Side-chain changes in a minibinder against a HicA family toxin

The site on this target poses a problem of mixed chemistry. Arginine, lysine and aspartate side chains lie close to nonpolar residues on short strands and to exposed loop backbone, so a binder has to accommodate charge, hydrogen bonding and hydrophobic packing within a small area. The target is a type II toxin-antitoxin system HicA family toxin from Actinomycetes, and the sequence used may be one domain of it. All structures and binding effects described here are computed, and none is measured.

Target sequence: MIKPTKRAELVKALLANGCTRLRDRGDHEVFACPCGKHMGPVPRHREITAGVCRSLIKQLSCLPEGWMPQ

Starting design: HLRQRLIRRYLRLIEQYLRQRNPAKAAEIIRILYRFFASDFTEENEDRFVSLFMELLEQMQSQGKEAAAERLQQDMIFFYRNQ

Computed backbone of the complex, before any changes:
């Protein structure tokens, strides 16, 4: 079961797993996966909902299993 | 001013194609925007662009067009990285 996570921890995990920022303004920070084939938008809320976490796991499918901080 | 009006017109067109469940046409316009107009995005228009792009990807995936959705993402990532 995927739980909400703090944005700071999520971004830290994305960067640790080789994702890079494509866009750093507006309502979302957009990341690219290390494989260069997938994008993951991250809202600028202090806490990221479980729904967004599930979506990011699905979209960033090249990242190692269990990468999402819980 | 004139480029901003055109950007807004393209964003409305993308939205219309997505309402019609026509992601292929929406993708054509998405490519025009990021290739030729990205440097002219306001923060507001770029937020709307990102939202529409994610909706486009969702429609493509729901229609079994996963490879096309992946290709569109690759192209956009490549474009942003090589500006």
């Amino acid at each position: 079961m995927i739980k909400p996570t703090k944005r700071a921890e999520l971004v830290k995990a994305l960067l640790a797993n080789g994702c890079t920022r494509l866009r750093d303004r507006g309502d979302h920070e957009v990341f690219a996966c290390p494989c260069g084939k997938h994008m993951g938008p991250v809202p600028r809320h202090r806490e990221i909902t479980a729904g967004v976490c599930r979506s990011l796991i699905k979209q960033l499918s090249c990242l190692p299993e269990g990468w999402m901080p819980q | 001013h004139l480029r901003q009006r055109l950007i807004r017109r393209y964003l409305r067109l993308i939205e219309q194609y997505l309402r019609q469940r026509n992601p292929a046409k929406a993708a054509e316009i998405i490519r025009i925007l990021y290739r030729f107009f990205a440097s002219d995005f306001t923060e507001e228009n770029e937020d709307r662009f990102v939202s529409l792009f994610m909706e486009l990807l969702e429609q493509m995936q729901s229609q079994g067009k996963e490879a096309a959705a992946e290709r569109l993402q690759q192209d956009m990532i490549f474009f942003y990285r090589n500006q």

The binder is a helical protein of 83 residues that meets the target mainly through helices 3 and 4. Helix 3 faces target R23, the loop from R25 to D27, and strand residues V30, M39 and P41. Helix 4 lies across target T20, L22, A32 and the stretch from G36 to M39. Each step makes one change to the baseline, meaning the best design so far, and is compared with it.

The first step is E43D, in helix 3. Binder E43 rests against target G26 and forms a hydrogen bond to its backbone. With this change, binding is predicted to be better. The aspartate gives up that bond but still touches G26, packs against target R25 and forms a salt bridge with it, while its own backbone hydrogen-bonds to target R23. The shorter side chain probably holds the negative charge where the arginine can reach it. E43D enters the baseline.

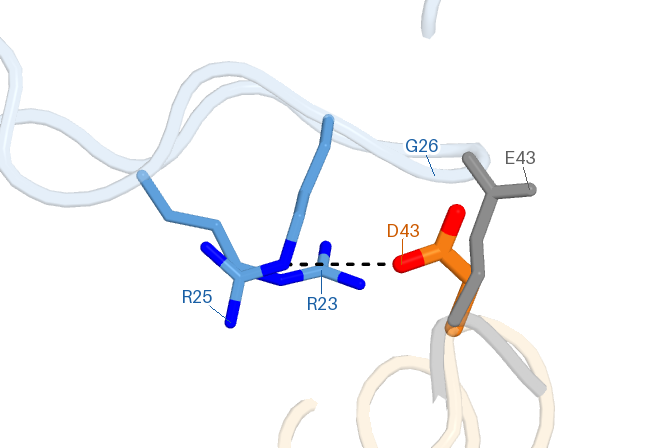
E43D beside target R23, R25 and G26, with the old side chain in gray, the new one in orange and target residues in blue. Each close-up shows one of several predicted models, with close polar atoms joined by dashes; the text counts only contacts that most of the models share.

K25R exchanges one basic residue for another in binder helix 2, where the lysine has no lasting contact with the target. The computed verdict is neutral. The arginine also stays clear of the target, and keeping the same charge away from the interface plausibly matters little. The baseline keeps K25.

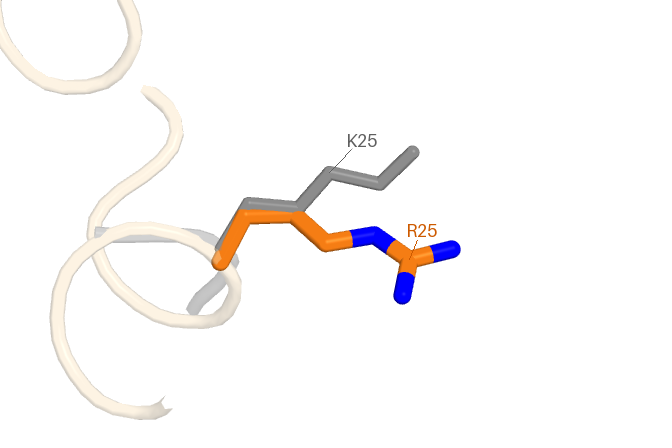
K25R in the binder, with no target residue near enough to be drawn.

Q74A shortens a helix 4 glutamine that packs against target K37. Incorporating it is expected to leave affinity about the same. Alanine still touches K37, which suggests that the part of the side chain nearest the helix is enough for this contact and that the amide adds little. The change is not carried forward.

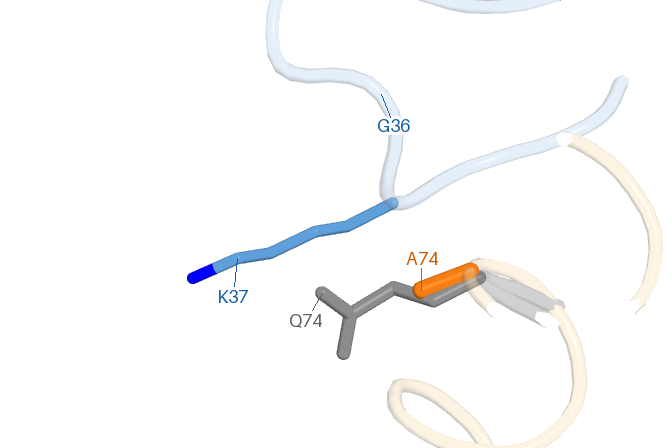
Q74A with target G36 and K37.

D47E lengthens an acidic side chain in helix 3. Binder D47 forms a salt bridge with target R23, lies against G26 and D27, and hydrogen-bonds to the D27 backbone, despite the like charge of that residue. Relative to the baseline, the change is predicted to disfavor complex formation strongly. Glutamate remains close to D27 but loses the salt bridge and the backbone bond. Binder L57, E58 and Q61 gain contacts with the target helix, while I77 leaves target G36 and R81 loses its bond to T20. The longer acid seems to keep the repulsion without the interactions that offset it, and D47 stays.

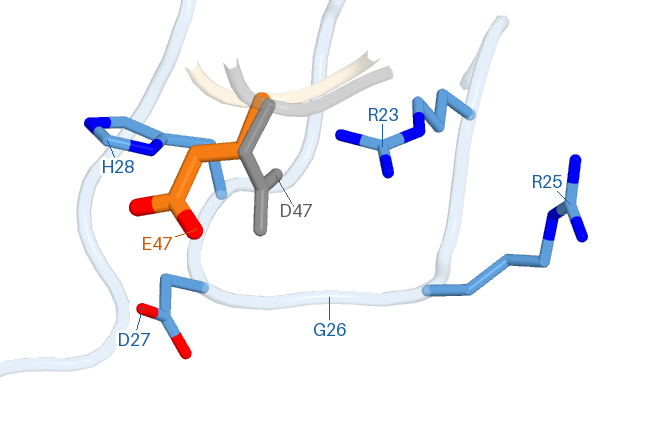
D47E with target R23 and the stretch from R25 to H28.

E46F puts an aromatic ring in place of a helix 3 glutamate that packs against target R23 and forms salt bridges with R23 and R25. Modelled in complex with the target, the variant appears to be a much weaker binder. Phenylalanine touches R23 and target V30, but the salt bridges are gone and binder V50 no longer reaches V30. Nonpolar contact is apparently a poor substitute for charge pairing here. The baseline is unchanged.

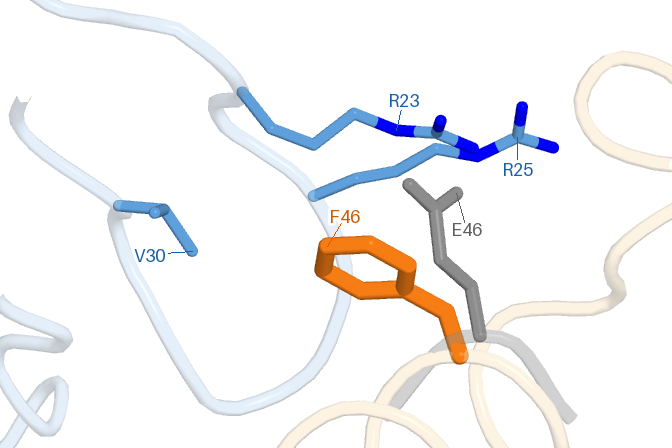
E46F with target R23, R25 and V30.

M54N replaces a helix 3 methionine, which lies against target P41 and Q59, with a short polar residue. If this change is made, binding is likely to be much poorer. Asparagine still touches P41 and forms a hydrogen bond to Q59. In helix 4, Q73 gains packing against target M39, but the I77 contact with G36 and the R81 bond to T20 disappear. The new hydrogen bond probably cannot repay the loss of a long, flexible nonpolar chain next to the proline, and M54 is retained.

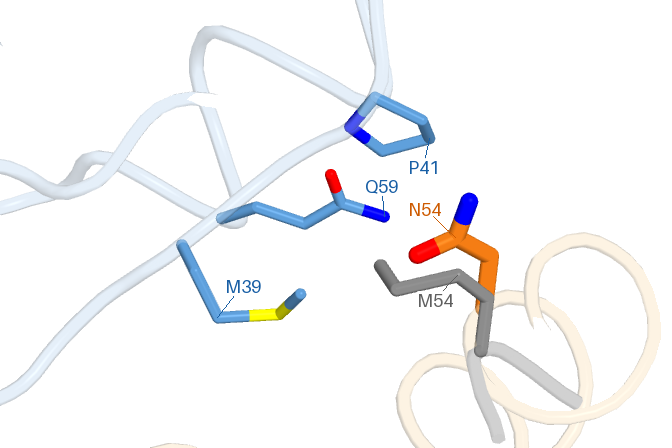
M54N with target M39, P41 and Q59.

Q73E turns a helix 4 amide into an acid of nearly the same shape. Binder Q73 packs against target H38 and hydrogen-bonds to the backbone of M39. The predicted verdict is a loss. Glutamate keeps a bond to that backbone, adds one to target Q59, and touches K37, H38 and M39. However, binder E70 loses its hydrogen bond to H38, and I77 loses contact with A32 and G36. A charge in this close-fitting spot, one helical turn from the acidic E70, may disturb the seating of helix 4. The baseline keeps glutamine.

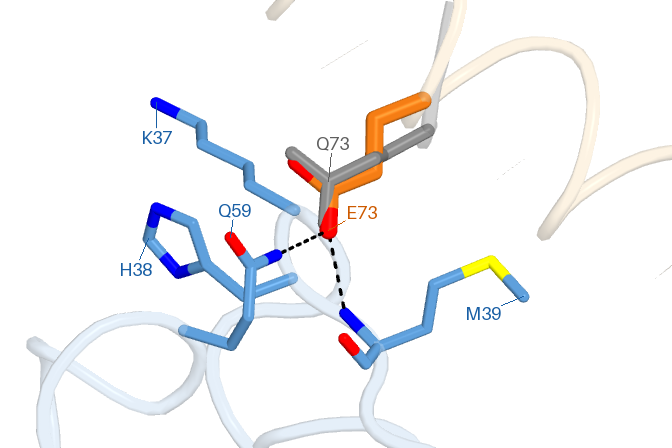
Q73E with target K37, H38, M39 and Q59.

F78A removes an aromatic ring from helix 4, at a position with no persistent target contact. Incorporating it is expected to reduce affinity. Alanine has no such contact either, so the interface does not explain the result. The ring may support the binder's own fold, although that is only an inference. F78 stays.

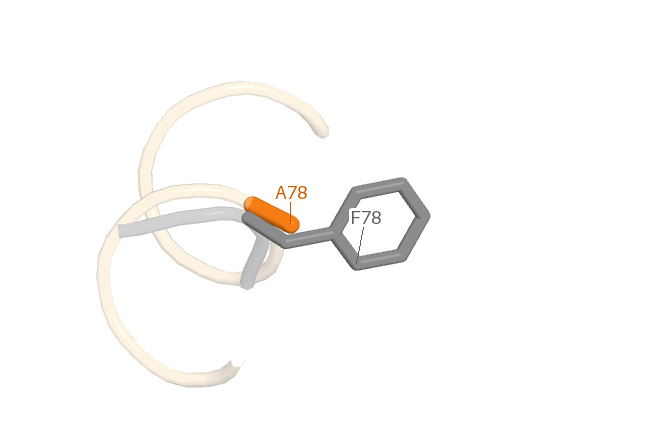
F78A in the binder, with no target residue close enough to appear.

D47H returns to the aspartate that pairs with target R23 and bonds to the backbone of D27. Compared with the baseline, it seems to disfavor complex formation in the model. Histidine instead packs against target H28 and hydrogen-bonds to it. Binder Q73 and Y80 gain contact with target M39, while V50 loses V30 and I77 loses G36. The predicted penalty is smaller than for D47E, perhaps because the like charge beside D27 is removed. Both replacements forfeit the R23 salt bridge and the backbone bond, which points to a need for a short acid. The change is set aside.

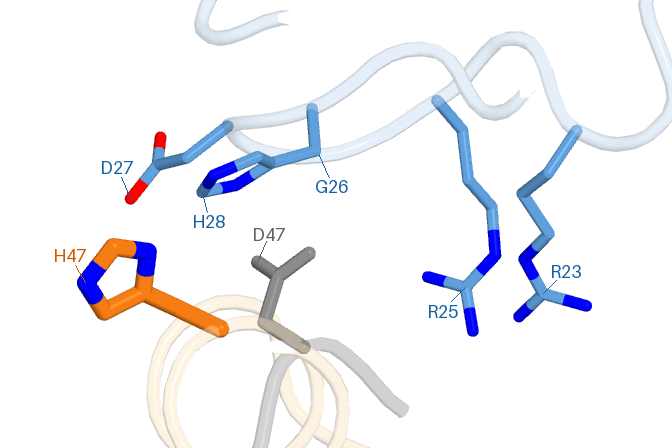
D47H with target R23, R25, G26, D27 and H28.

V50I adds one carbon to a branched side chain in helix 3 that sits against target V30 and P41. The modelled variant is seemingly a stronger binder. Isoleucine keeps those contacts and also reaches target R23. It probably fills the space over the strands more completely, while retaining the nonpolar character that suits valine and proline neighbors. V50I joins E43D in the baseline.

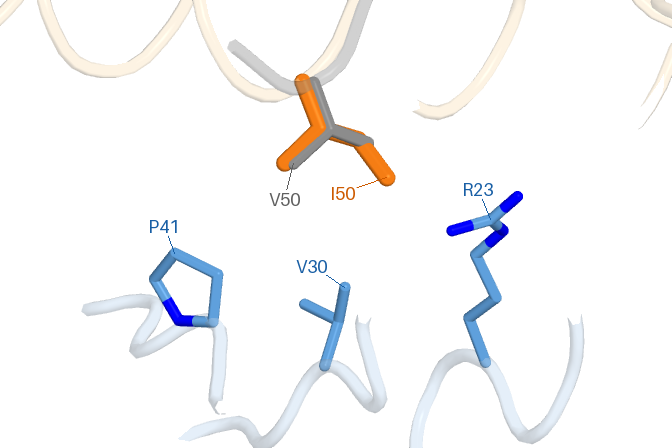
V50I with target R23, V30 and P41.

E58D shortens a helix 3 glutamate that only grazes target S55 and Q59. With this change, binding is likely to be comparable. The aspartate forms a salt bridge with target K58, yet no predicted benefit follows. A charge pair at the edge of the interface may gain little over the interactions each partner already has with water. The baseline keeps E58.

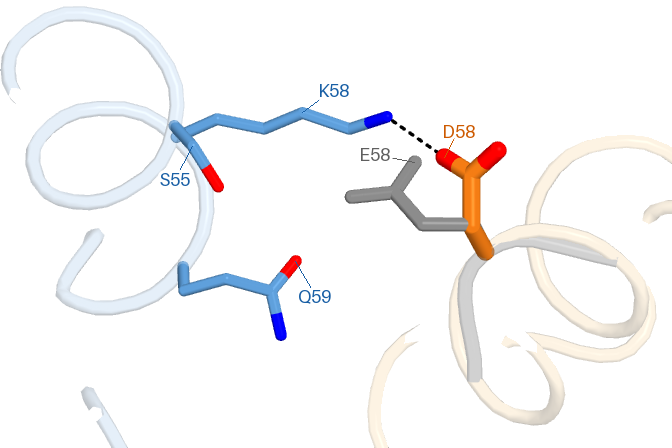
E58D with target S55, K58 and Q59.

D43E reverses the first change, now with I50 present. Binder D43 touches target R25 and G26, forms a salt bridge with R25 and bonds to R23 through its backbone. The computed verdict is a loss. Glutamate returns to G26 and its backbone, and the backbone of binder F41 regains a bond to R25 seen in the starting design. The salt bridge from position 43 is lost, along with hydrogen bonds from binder D47 to target H28 and from binder Q61 to target Q59. This agrees with the first step and suggests that the length of the acid sets how helix 3 meets the loop. D43 is retained.

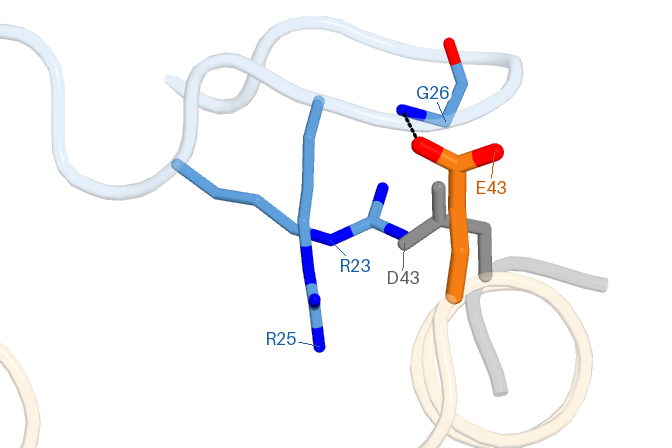
D43E with target R23, R25 and G26.

E46Q removes the charge, but keeps the size, of the glutamate that pairs with target R23 and R25. Incorporating it is predicted to reduce affinity sharply. Glutamine still packs against R23 but forms no salt bridge, and no other contact changes appreciably. This is the most direct indication that the negative charge itself matters at position 46. The change is not adopted.

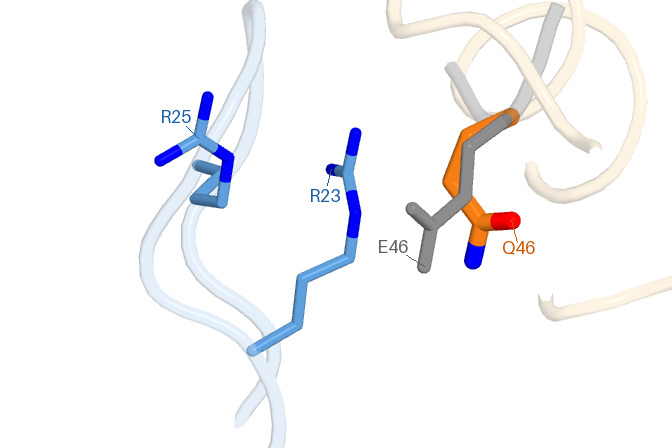
E46Q with target R23 and R25.

E46K reverses the charge of the same glutamate, again between target R23 and R25. Relative to the baseline, the model indicates that it strongly disfavors complex formation. Lysine touches R23 and brings a like charge close to it. Binder D43 loses its bonds to R23 and R25, and D47 loses its bond to the H28 backbone. Repulsion may contribute, but aromatic, neutral polar and basic replacements all carry large predicted penalties, so the missing carboxylate is the likely common cause. E46 stays.

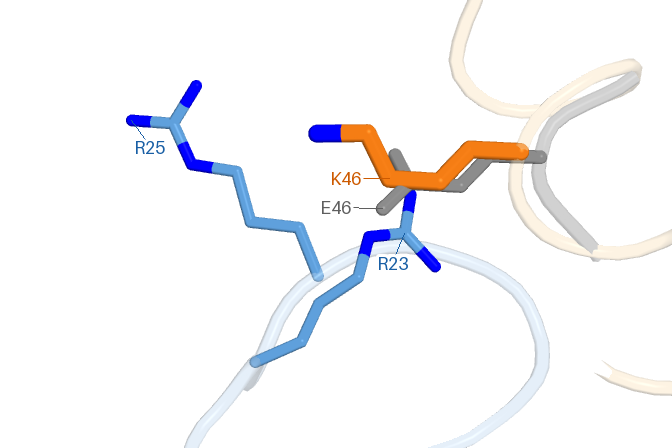
E46K with target R23 and R25.

F37L replaces a phenylalanine in binder helix 2 that makes no sustained contact with the target. In the modelled complex, the variant is seemingly no different as a binder. Leucine is likewise out of contact, and it may be large and nonpolar enough to fill the same role within the binder. The baseline keeps F37.

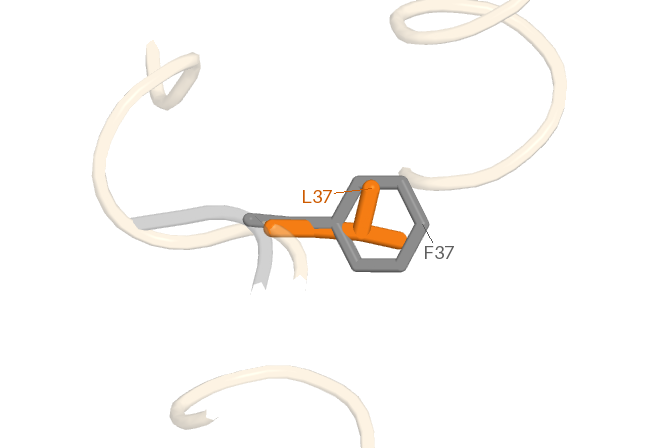
F37L in the binder, with no target residue within drawing range.

Q73Y introduces a phenolic ring in helix 4, where the baseline glutamine packs against target K37 and H38 and bonds to the M39 backbone. If it is made, binding is likely to be much poorer. The calculation yields no reliable arrangement of the complex, so contacts cannot be assigned to the tyrosine. A rigid ring may be too bulky to lie so near the target backbone. Q73 is retained.

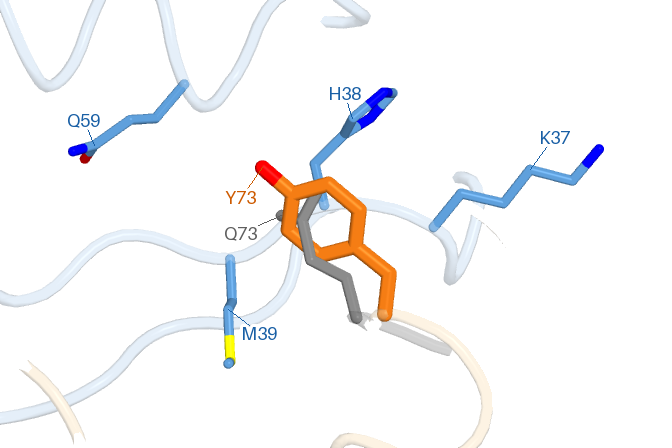
Q73Y with target K37, H38, M39 and Q59.

I77L moves the branch point of a helix 4 side chain without altering its size. Binder I77 lies against target L22, A32, G36, K37 and M39. The predicted verdict is a large loss. Leucine keeps A32, K37 and M39 and adds H38, but no longer touches L22 or G36. Elsewhere, binder I50 gains contact with target H28, and L57 and Q73 engage Q59 as M54 and Q61 let go of it. The backbone bond from D43 to R23 also disappears. The patch seems to select for shape as well as hydrophobicity, with a mismatch felt across the interface. I77 stays.

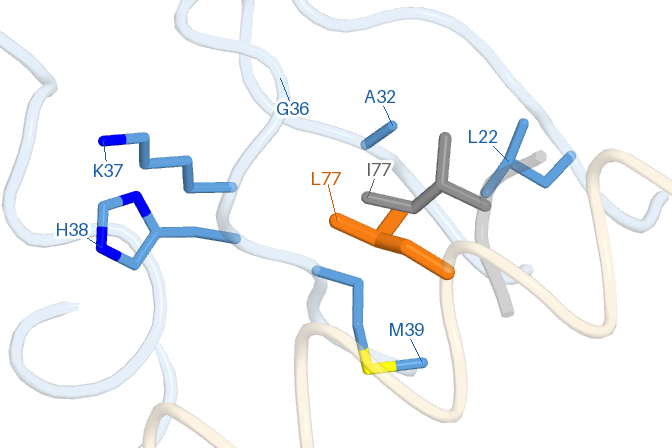
I77L with target L22, A32 and the stretch from G36 to M39.

Q73F places a ring without a hydroxyl at the glutamine that touches target K37 and H38 and bonds to the M39 backbone. Incorporating it is expected to reduce affinity greatly. As with tyrosine, the binder cannot be placed on the target with confidence, so the hydroxyl is unlikely to be the cause. Taken with the milder predicted loss for Q73E, the result suggests that this position needs a slender, uncharged side chain able to hydrogen-bond. The baseline is unchanged.

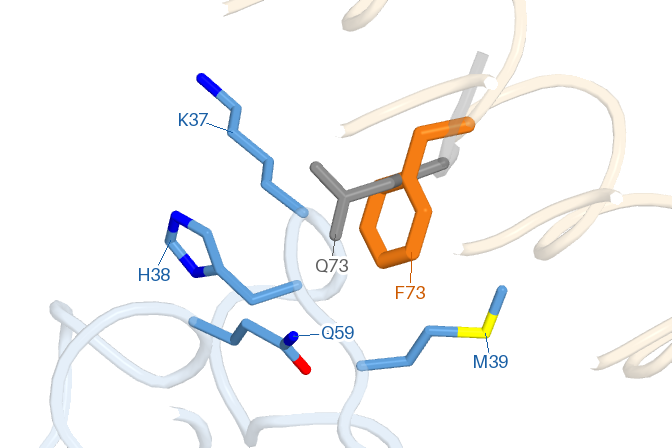
Q73F with target K37, H38, M39 and Q59.

M54Y substitutes a large aromatic residue for the methionine that rests on target P41 and Q59. Against the baseline, it is predicted to disfavor complex formation. Tyrosine packs against target M39, G40 and P41 and hydrogen-bonds to the backbone of M39 and G40, but it leaves Q59. Binder I50 loses contact with P41, and Q73 with H38. The ring may crowd its neighbors, although its nonpolar surface could explain why the predicted penalty is smaller than for asparagine. M54 is retained.

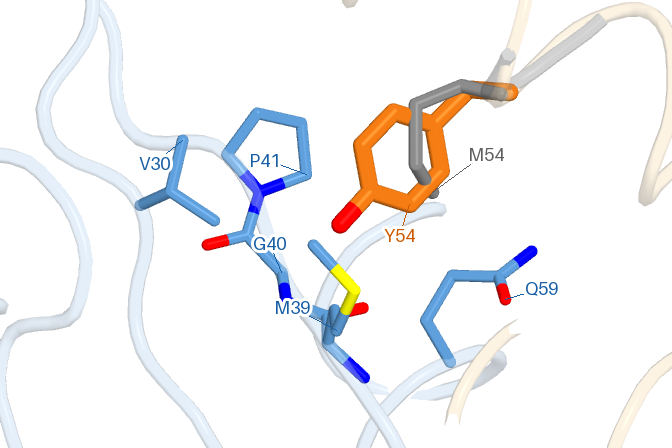
M54Y with target V30, M39, G40, P41 and Q59.

The best design overall carries E43D and V50I. It is predicted to bind much better than the starting design, and its interface is modelled with confidence.

Final design: HLRQRLIRRYLRLIEQYLRQRNPAKAAEIIRILYRFFASDFTDENEDRFISLFMELLEQMQSQGKEAAAERLQQDMIFFYRNQ

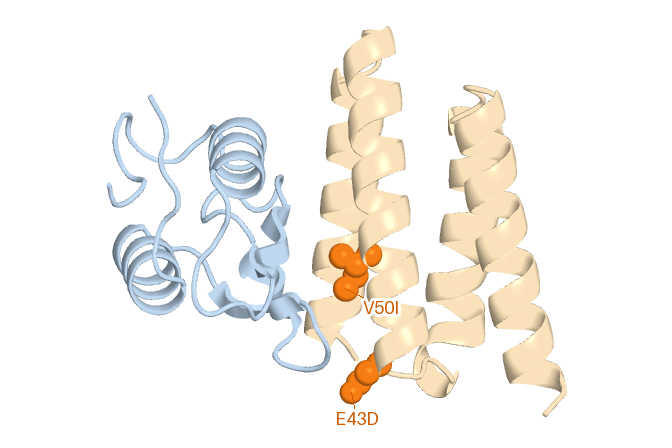
The whole final complex, with the target in pale blue, the binder in pale orange and the side chains that differ from the start as orange spheres.

The predictions favor a binder that offers target R23 and R25 a group of acids of particular lengths: aspartate at binder position 43, glutamate at 46 and aspartate at 47. Beside them, the target strands favor closely fitted nonpolar side chains, with isoleucine at 50 over V30 and P41, methionine at 54 against P41 and Q59, and isoleucine at 77 across L22, A32 and M39. Glutamine is preferred at 73, where it bonds to the M39 backbone. Binder F53, Q61, E70, M76, Y80 and R81 complete the modelled interface but are not varied here.

The predictions argue against removing the charge at 46, lengthening or replacing the acid at 47, and lengthening the one at 43. They also disfavor a ring or an acid at 73, a short polar residue or tyrosine at 54, leucine at 77, and alanine at 78, even though that position is out of contact with the target. Binder positions 25, 37, 58 and 74 tolerate the changes tried. In these models, a new hydrogen bond or salt bridge is not enough in itself, and the favored side chains are those whose charge and shape fit without displacing their neighbors.